User: The target is a DUF3846 domain-containing protein from Ruminococcus sp.: MNSEQFALLRIPSYGRMQMIPLTEKDVSERMLAGLLETDVTERMRVPAVPDSFPPDAVLCYFIDARGGERELPVNFIGTCFYHTGCPIYGDLILAICAQDSDLAAISGFTAEQYQTLADWLTEQFGSYLDRPENLS

The starting design is a 65-residue minibinder: DELDRRARRVARHFRPAIREEFELAARSFSRDALQWLLDVLLPRVEAIEAGELDPASAGFNFAPA

Co-folded model of the target and the binder:
Amino acid sequence: MNSEQFALLRIPSYGRMQMIPLTEKDVSERMLAGLLETDVTERMRVPAVPDSFPPDAVLCYFIDARGGERELPVNFIGTCFYHTGCPIYGDLILAICAQDSDLAAISGFTAEQYQTLADWLTEQFGSYLDRPENLS
Amino acid sequence: DELDRRARRVARHFRPAIREEFELAARSFSRDALQWLLDVLLPRVEAIEAGELDPASAGFNFAPA
């Protein structure tokens, strides 16, 4: 295996969070659009980060910008992250952004960052997110 | 218990399949996370109840009036 492995974290509208392994750290908007099965993504900041993340890290989530129009299911966790607007629809993909900007470079999580994030999410959202893969 | 009451109030306005998923979220989320969720959803539900917002305009996840 590579000496460093990177991953994205997907939060589906329904079901458990999913690790998306990456072959490299850098993530393109096109890759995210493919994962979300859309032509247009929207980038938004998660309003809080785990304590162990670097203070200058910007935790972002990406969604299908047309999720409401496509009638995708509401994502209750994304709705929590947005906090001040309308409901969020469809799957979320979480990643690190270099800064709070639509043009900022996007990177995946290291194994340590991923685990820290997964633990933090489970603390907030409980068994809703941490369902075993063999439950269906 | 007050959070639970608000969650049940919101749940009644969802279509049945979405209601089941919302109720799972409401039982599973921490108090802080549930409060975050209700901060978004409760104003929309209150507007629907007051006749100020058409459920169809509030999103496809809410049941018709």
């Amino acid at each position: 295996m590579n000496s460093e492995q990177f991953a994205l974290l997907r939060i589906p509208s329904y079901g458990r969070m999913q690790m998306i392994p990456l072959t490299e750290k850098d993530v393109s908007e096109r890759m995210l659009a493919g994962l979300l099965e859309t032509d247009v993504t929207e980038r938004m900041r998660v309003p809080a980060v785990p304590d162990s993340f670097p203070p200058d890290a910007v935790l972002c989530y990406f969604i299908d910008a047309r999720g409401g129009e496509r009638e995708l299911p509401v994502n209750f966790i994304g709705t929590c992250f947005y906090h001040t607007g309308c409901p969020i629809y469809g799957d979320l993909i979480l990643a690190i952004c270099a800064q709070d900007s639509d043009l900022a470079a996007i990177s995946g999580f290291t194994a340590e960052q991923y685990q820290t994030l997964a633990d933090w999410l489970t603390e907030q959202f409980g068994s809703y997110l941490d369902r075993p893969e063999n439950l269906s | 218990d007050e959070l639970d009451r608000r969650a049940r109030r919101v749940a009644r306005h969802f279509r049945p399949a979405i209601r089941e998923e919302f109720e799972l979220a409401a039982r599973s989320f921490s108090r802080d996370a549930l409060q975050w969720l209700l901060d978004v959803l409760l104003p929309r539900v209150e507007a629907i109840e007051a006749g100020e917002l058409d459920p169809a305009s509030a999103g496809f996840n809410f049941a018709p009036a």

Where do they meet?

Model: The binder's second and third helices cover a largely hydrophobic target patch around Phe76, Thr79, Cys80, Phe125 and Tyr128. All structures and binding outcomes here are computed, not measured. Each candidate is compared with the template, the best design so far.

User: Hypothetically, would p.Glu21Gln make binding worse or better?

Model: Better, by prediction. Binder Glu21 forms a salt bridge with target Arg131 and a hydrogen bond with Tyr128. Glutamine instead hydrogen-bonds to Arg131 and rests against target Tyr14 and Leu135, while binder Ile18 and Leu24 gain contacts. A neutral amide may suit this partly nonpolar edge. This becomes the template.

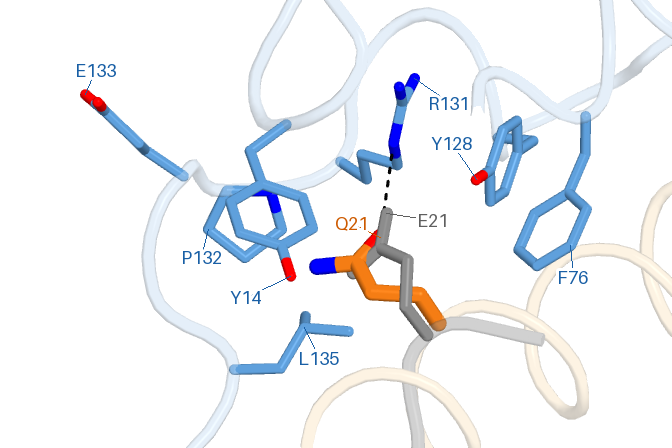
The p.Glu21Gln edit near target Tyr14, Arg131 and Leu135, with the old side chain gray, the new orange and target residues blue. Dashes in these pictures mark polar contacts in a single prediction; a bond that most other predictions lack is treated as absent in the text.

User: Tell me plainly whether p.Ile18Thr + p.Ser30Thr + p.Asn61Gly helps or harms.

Model: It helps predicted binding and is carried forward. The binder shifts: position 18 moves from target Tyr14 to Val74, Thr30 keeps a hydrogen bond to target Gln124's backbone, and Gly61 gives up one to Val74. Binder Trp36 gains one to target Cys80's backbone. No single edit can take the credit.

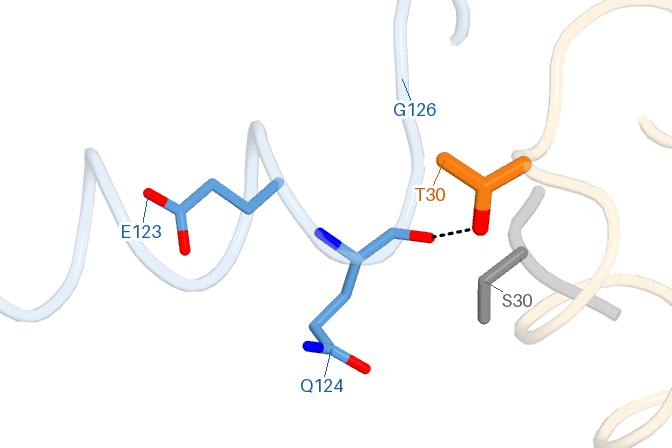
The p.Ser30Thr edit beside target Glu123, Gln124 and Gly126.

User: Would p.Thr18Met + p.Phe29Gln be a stronger or weaker candidate?

Model: Far weaker, the predictions suggest. Binder Thr18 touches target Val74, and Phe29 nestles among target Phe76, Ile77, Phe125 and Tyr128. The candidate cannot be placed reliably. An amide may be too polar for that cluster, though Met18 could contribute.

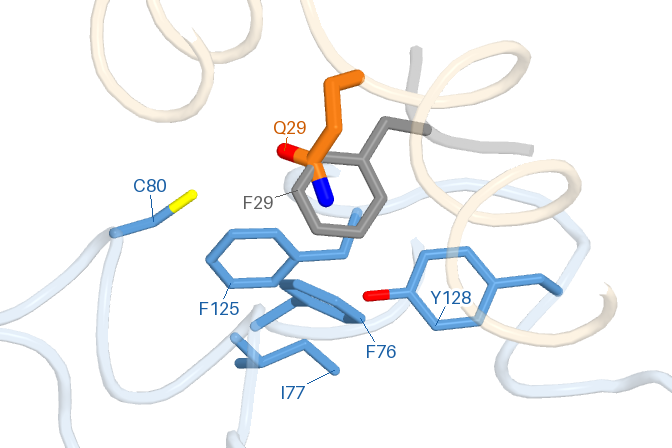
The p.Phe29Gln edit among target Phe76, Ile77, Phe125 and Tyr128.

User: How would p.Leu37Arg change engagement with the target?

Model: It greatly weakens modelled engagement. Binder Leu37 lies against target Phe76, Thr79 and Cys80. Arginine yields no dependable arrangement, plausibly because this snug site accepts neither its length nor its charge.

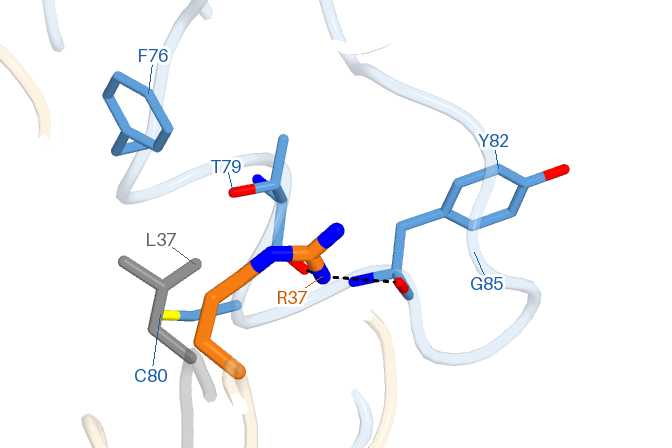
The p.Leu37Arg edit near target Phe76, Thr79 and Cys80.

User: Would p.Leu37Trp + p.Arg44Asn make binding worse or better?

Model: Much worse, as computed. The edits replace that same leucine and binder Arg44, which hydrogen-bonds to target Gly85's backbone. No convincing complex emerges. Tryptophan may be too bulky, but its effect isn't isolated.

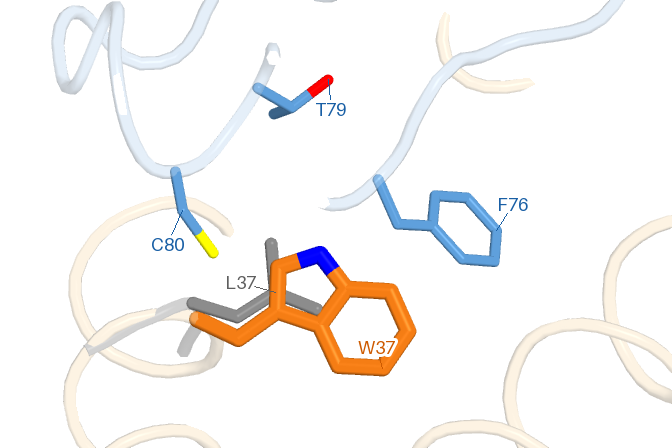
The p.Leu37Trp edit beside target Phe76, Thr79 and Cys80.

User: Does p.Trp36Met + p.Leu41Asn help or harm?

Model: It harms predicted binding severely. Binder Trp36 spans target Pro47, Cys80, Phe81 and Phe125; methionine reaches only Cys80 and His83, without the hydrogen bond. Binder Asn41 also loses leucine's contact with target Thr79. Either loss could matter.

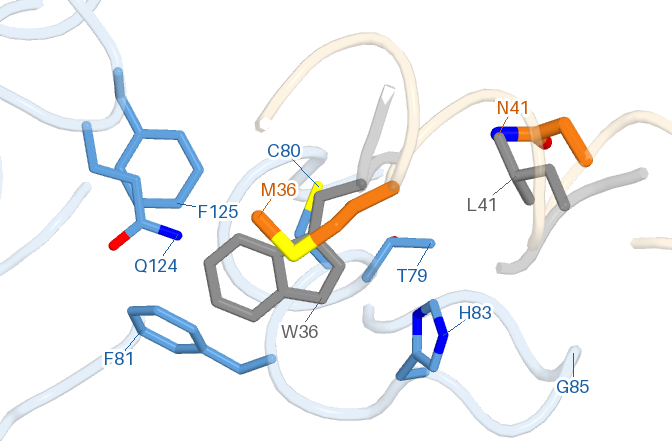
The p.Trp36Met + p.Leu41Asn edits near target Thr79, Cys80, Phe81 and His83.

User: Is p.Ser28Arg + p.Trp36Arg a stronger or weaker candidate?

Model: Weaker, by prediction. Binder Arg28 lies along target Ser127 and Tyr128 but lacks serine's backbone hydrogen bond. Binder Arg36 trades tryptophan's broad packing for a hydrogen bond to target Gln124, probably a poor exchange.

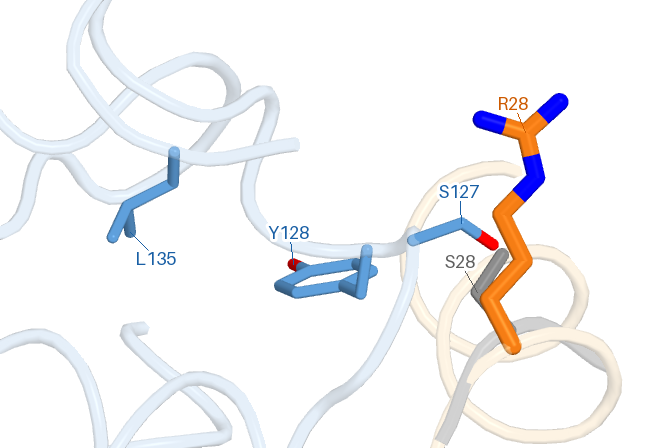
The p.Ser28Arg edit beside target Ser127, Tyr128 and Leu135.

User: How would p.Phe29Ile + p.Ala33Val change engagement?

Model: It is expected to weaken sharply. Binder Ile29 keeps target Phe125 but loses Phe76, Ile77 and Tyr128. Binder Val33 touches Phe125 as alanine does, while neighboring Trp36 loses its hydrogen bond and some packing. The two branched side chains may fit poorly together.

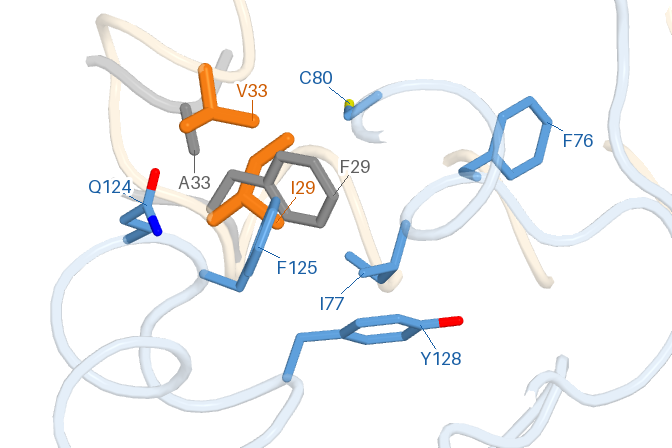
The p.Phe29Ile + p.Ala33Val edits near target Phe76, Phe125 and Tyr128.

User: Hypothetically, is binding worse or better with p.Ser28Glu + p.Leu37Phe + p.Ala58Gly?

Model: Far worse, in the predictions. In the template, Ser28 bonds to target Ser127's backbone, Leu37 sits by target Phe76, and Ala58 only grazes target Pro87. The candidate has no trustworthy placement, so crowding at position 37 is just one possible cause.

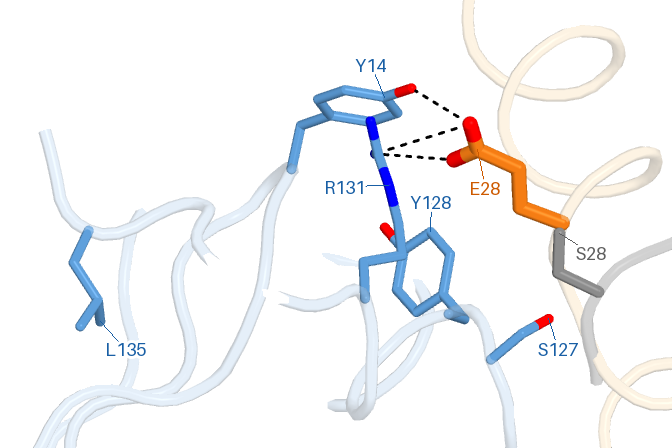
The p.Ser28Glu edit near target Ser127, Tyr128 and Arg131.

User: Plainly, does p.Leu37His help or harm?

Model: It badly harms computed binding. Histidine retains target Phe76 and Cys80 but loses Thr79. Binder Phe14 also leaves Phe76, and binder Trp36 loses its bond to Cys80. A flat, polar ring seems a poor substitute for leucine's aliphatic shape.

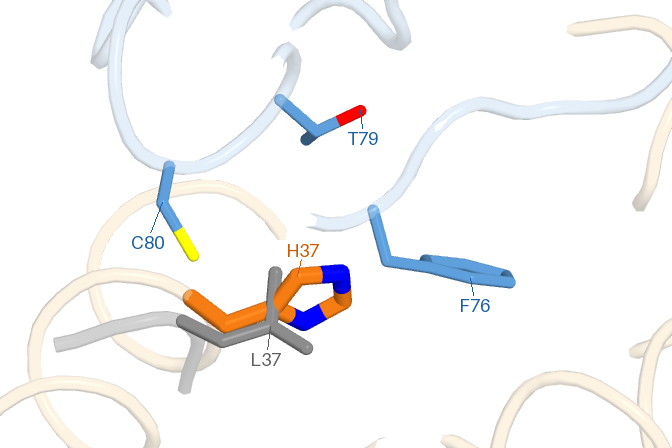
The p.Leu37His edit against target Phe76, Thr79 and Cys80.

User: Would p.Leu24Phe + p.Trp36Phe be stronger or weaker?

Model: Weaker, as modelled. Binder Phe24 keeps target Tyr128 and adds Arg131, but binder Phe36 touches only target Cys80 and His83. Aromaticity alone may not replace tryptophan's larger surface and hydrogen-bond donor, although the edits aren't separated.

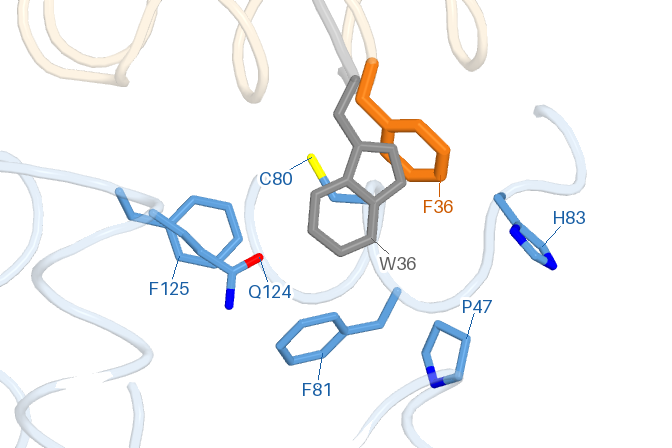
The p.Trp36Phe edit among target Pro47, Cys80, Phe81 and His83.

User: What would p.Ala33Leu + p.Leu37Tyr + p.Phe62Tyr do to engagement?

Model: Predicted engagement falls steeply. Binder positions 33 and 37 keep their partners, and Tyr62 adds a hydrogen bond to target Gly85's backbone. However, binder Phe29 loses target Phe76 and Ile77, and Trp36's hydrogen bond switches from target Cys80 to His83. The added bulk may displace these neighbors.

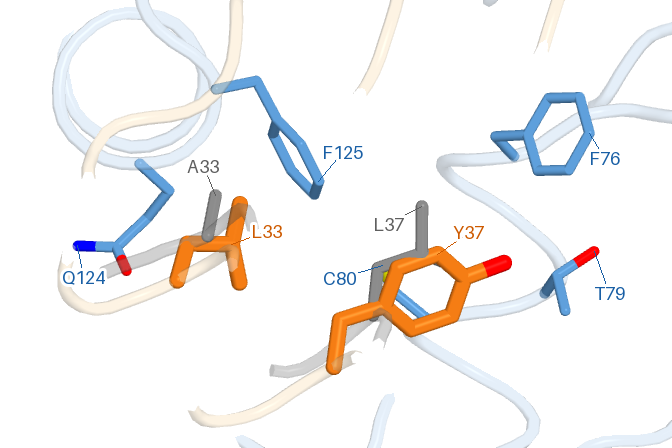
The p.Ala33Leu + p.Leu37Tyr edits near target Phe76, Cys80 and Phe125.

User: Would p.Phe22Gln make binding worse or better?

Model: Much worse, by prediction. Binder Phe22 meets target Phe76, and with glutamine no reliable complex appears. The ring probably supplies hydrophobic cover that an amide cannot, and might also support the binder's fold.

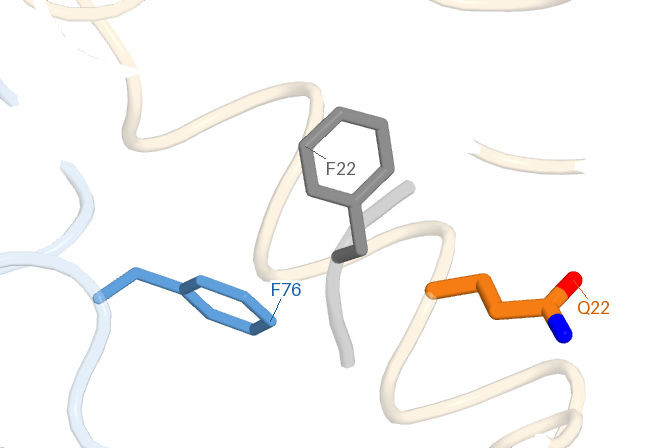
The p.Phe22Gln edit, overlaid on the template's pose, beside target Phe76.

User: Tell me whether p.Ser28Arg alone helps or harms.

Model: Neither, really: predicted binding is about equal, so the template stays. Arginine keeps a hydrogen bond to target Ser127 and contact with Tyr128, though it approaches the target's likewise positive Arg131. This points to p.Trp36Arg as the likely problem in the earlier pairing.

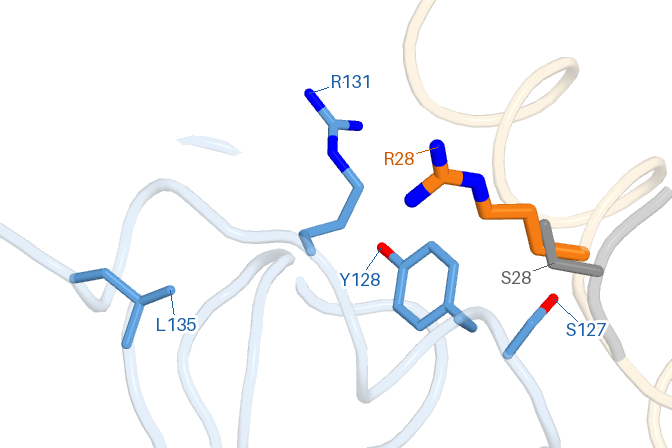
The p.Ser28Arg edit near target Ser127, Tyr128 and Arg131.

User: Would p.Phe29Met + p.Arg44Gln be a stronger or weaker candidate?

Model: Stronger, the predictions suggest, and it becomes the template. Binder Met29 keeps target Phe125 and Tyr128 while releasing Phe76 and Ile77; Gln44 merely brushes target Gly85. Elsewhere, binder Ser28 gains a backbone hydrogen bond with target Tyr128, and Trp36 bonds to target His83. Flexible, nonpolar methionine may let the loop settle, but either edit could be responsible.

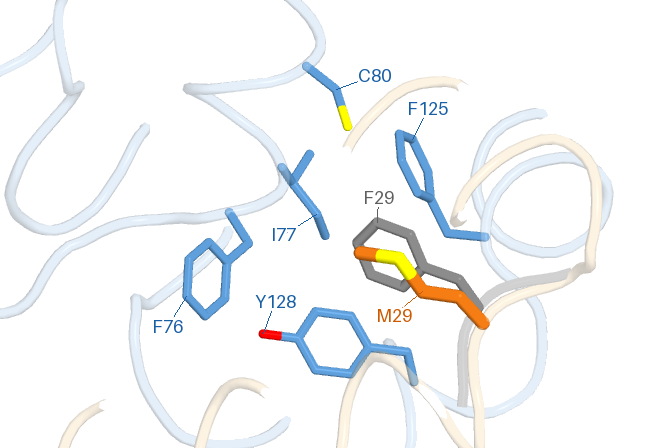
The p.Phe29Met edit among target Phe76, Phe125 and Tyr128.

User: How would p.Ala25Ile change engagement?

Model: It greatly weakens computed engagement. Isoleucine adds target Phe76 to alanine's contact with Tyr128, but binder Leu24 and Met29 lose that tyrosine, and Ser28 loses its backbone bond to it. The larger side chain probably wedges the surfaces apart.

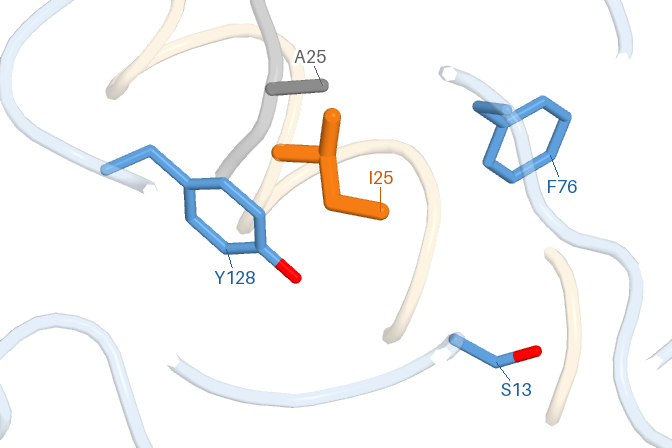
The p.Ala25Ile edit near target Ser13, Phe76 and Tyr128.

User: Which design is best overall?

Model: The one carrying p.Ile18Thr + p.Glu21Gln + p.Phe29Met + p.Ser30Thr + p.Arg44Gln + p.Asn61Gly, predicted to bind far better than the start, with a confidently modelled interface: DELDRRARRVARHFRPATREQFELAARSMTRDALQWLLDVLLPQVEAIEAGELDPASAGFGFAPA

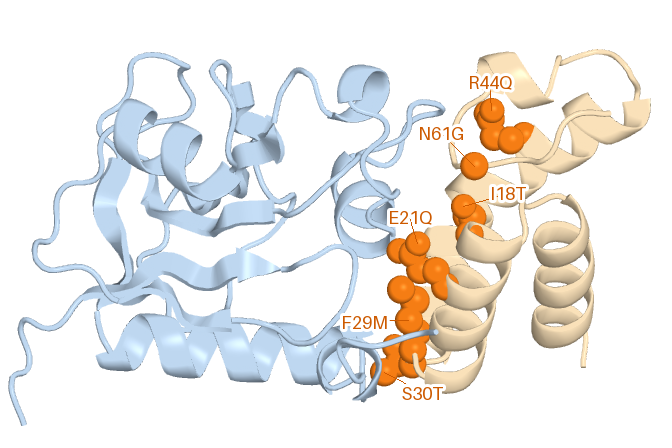
The final complex, with the target pale blue, the binder pale orange and changed side chains as orange spheres.

User: What does this target want from a binder?

Model: The predictions favor a closely fitted hydrophobic center: binder Phe14, Phe22 and Leu37 around target Phe76, a small Ala25 against target Tyr128, and a nonpolar residue 29 reaching target Phe125 and Tyr128. Binder Trp36 appears valuable for both packing and hydrogen bonding, and Ala33 for its small size, though that evidence comes from combined edits.

At the rim, they favor neutral Gln21 and hydrogen bonds from binder positions 28 and 30 to the target's backbone, with arginine tolerated at 28. They disfavor charge or rings at 37, extra bulk at 25, and polar replacements at 22 and probably 29.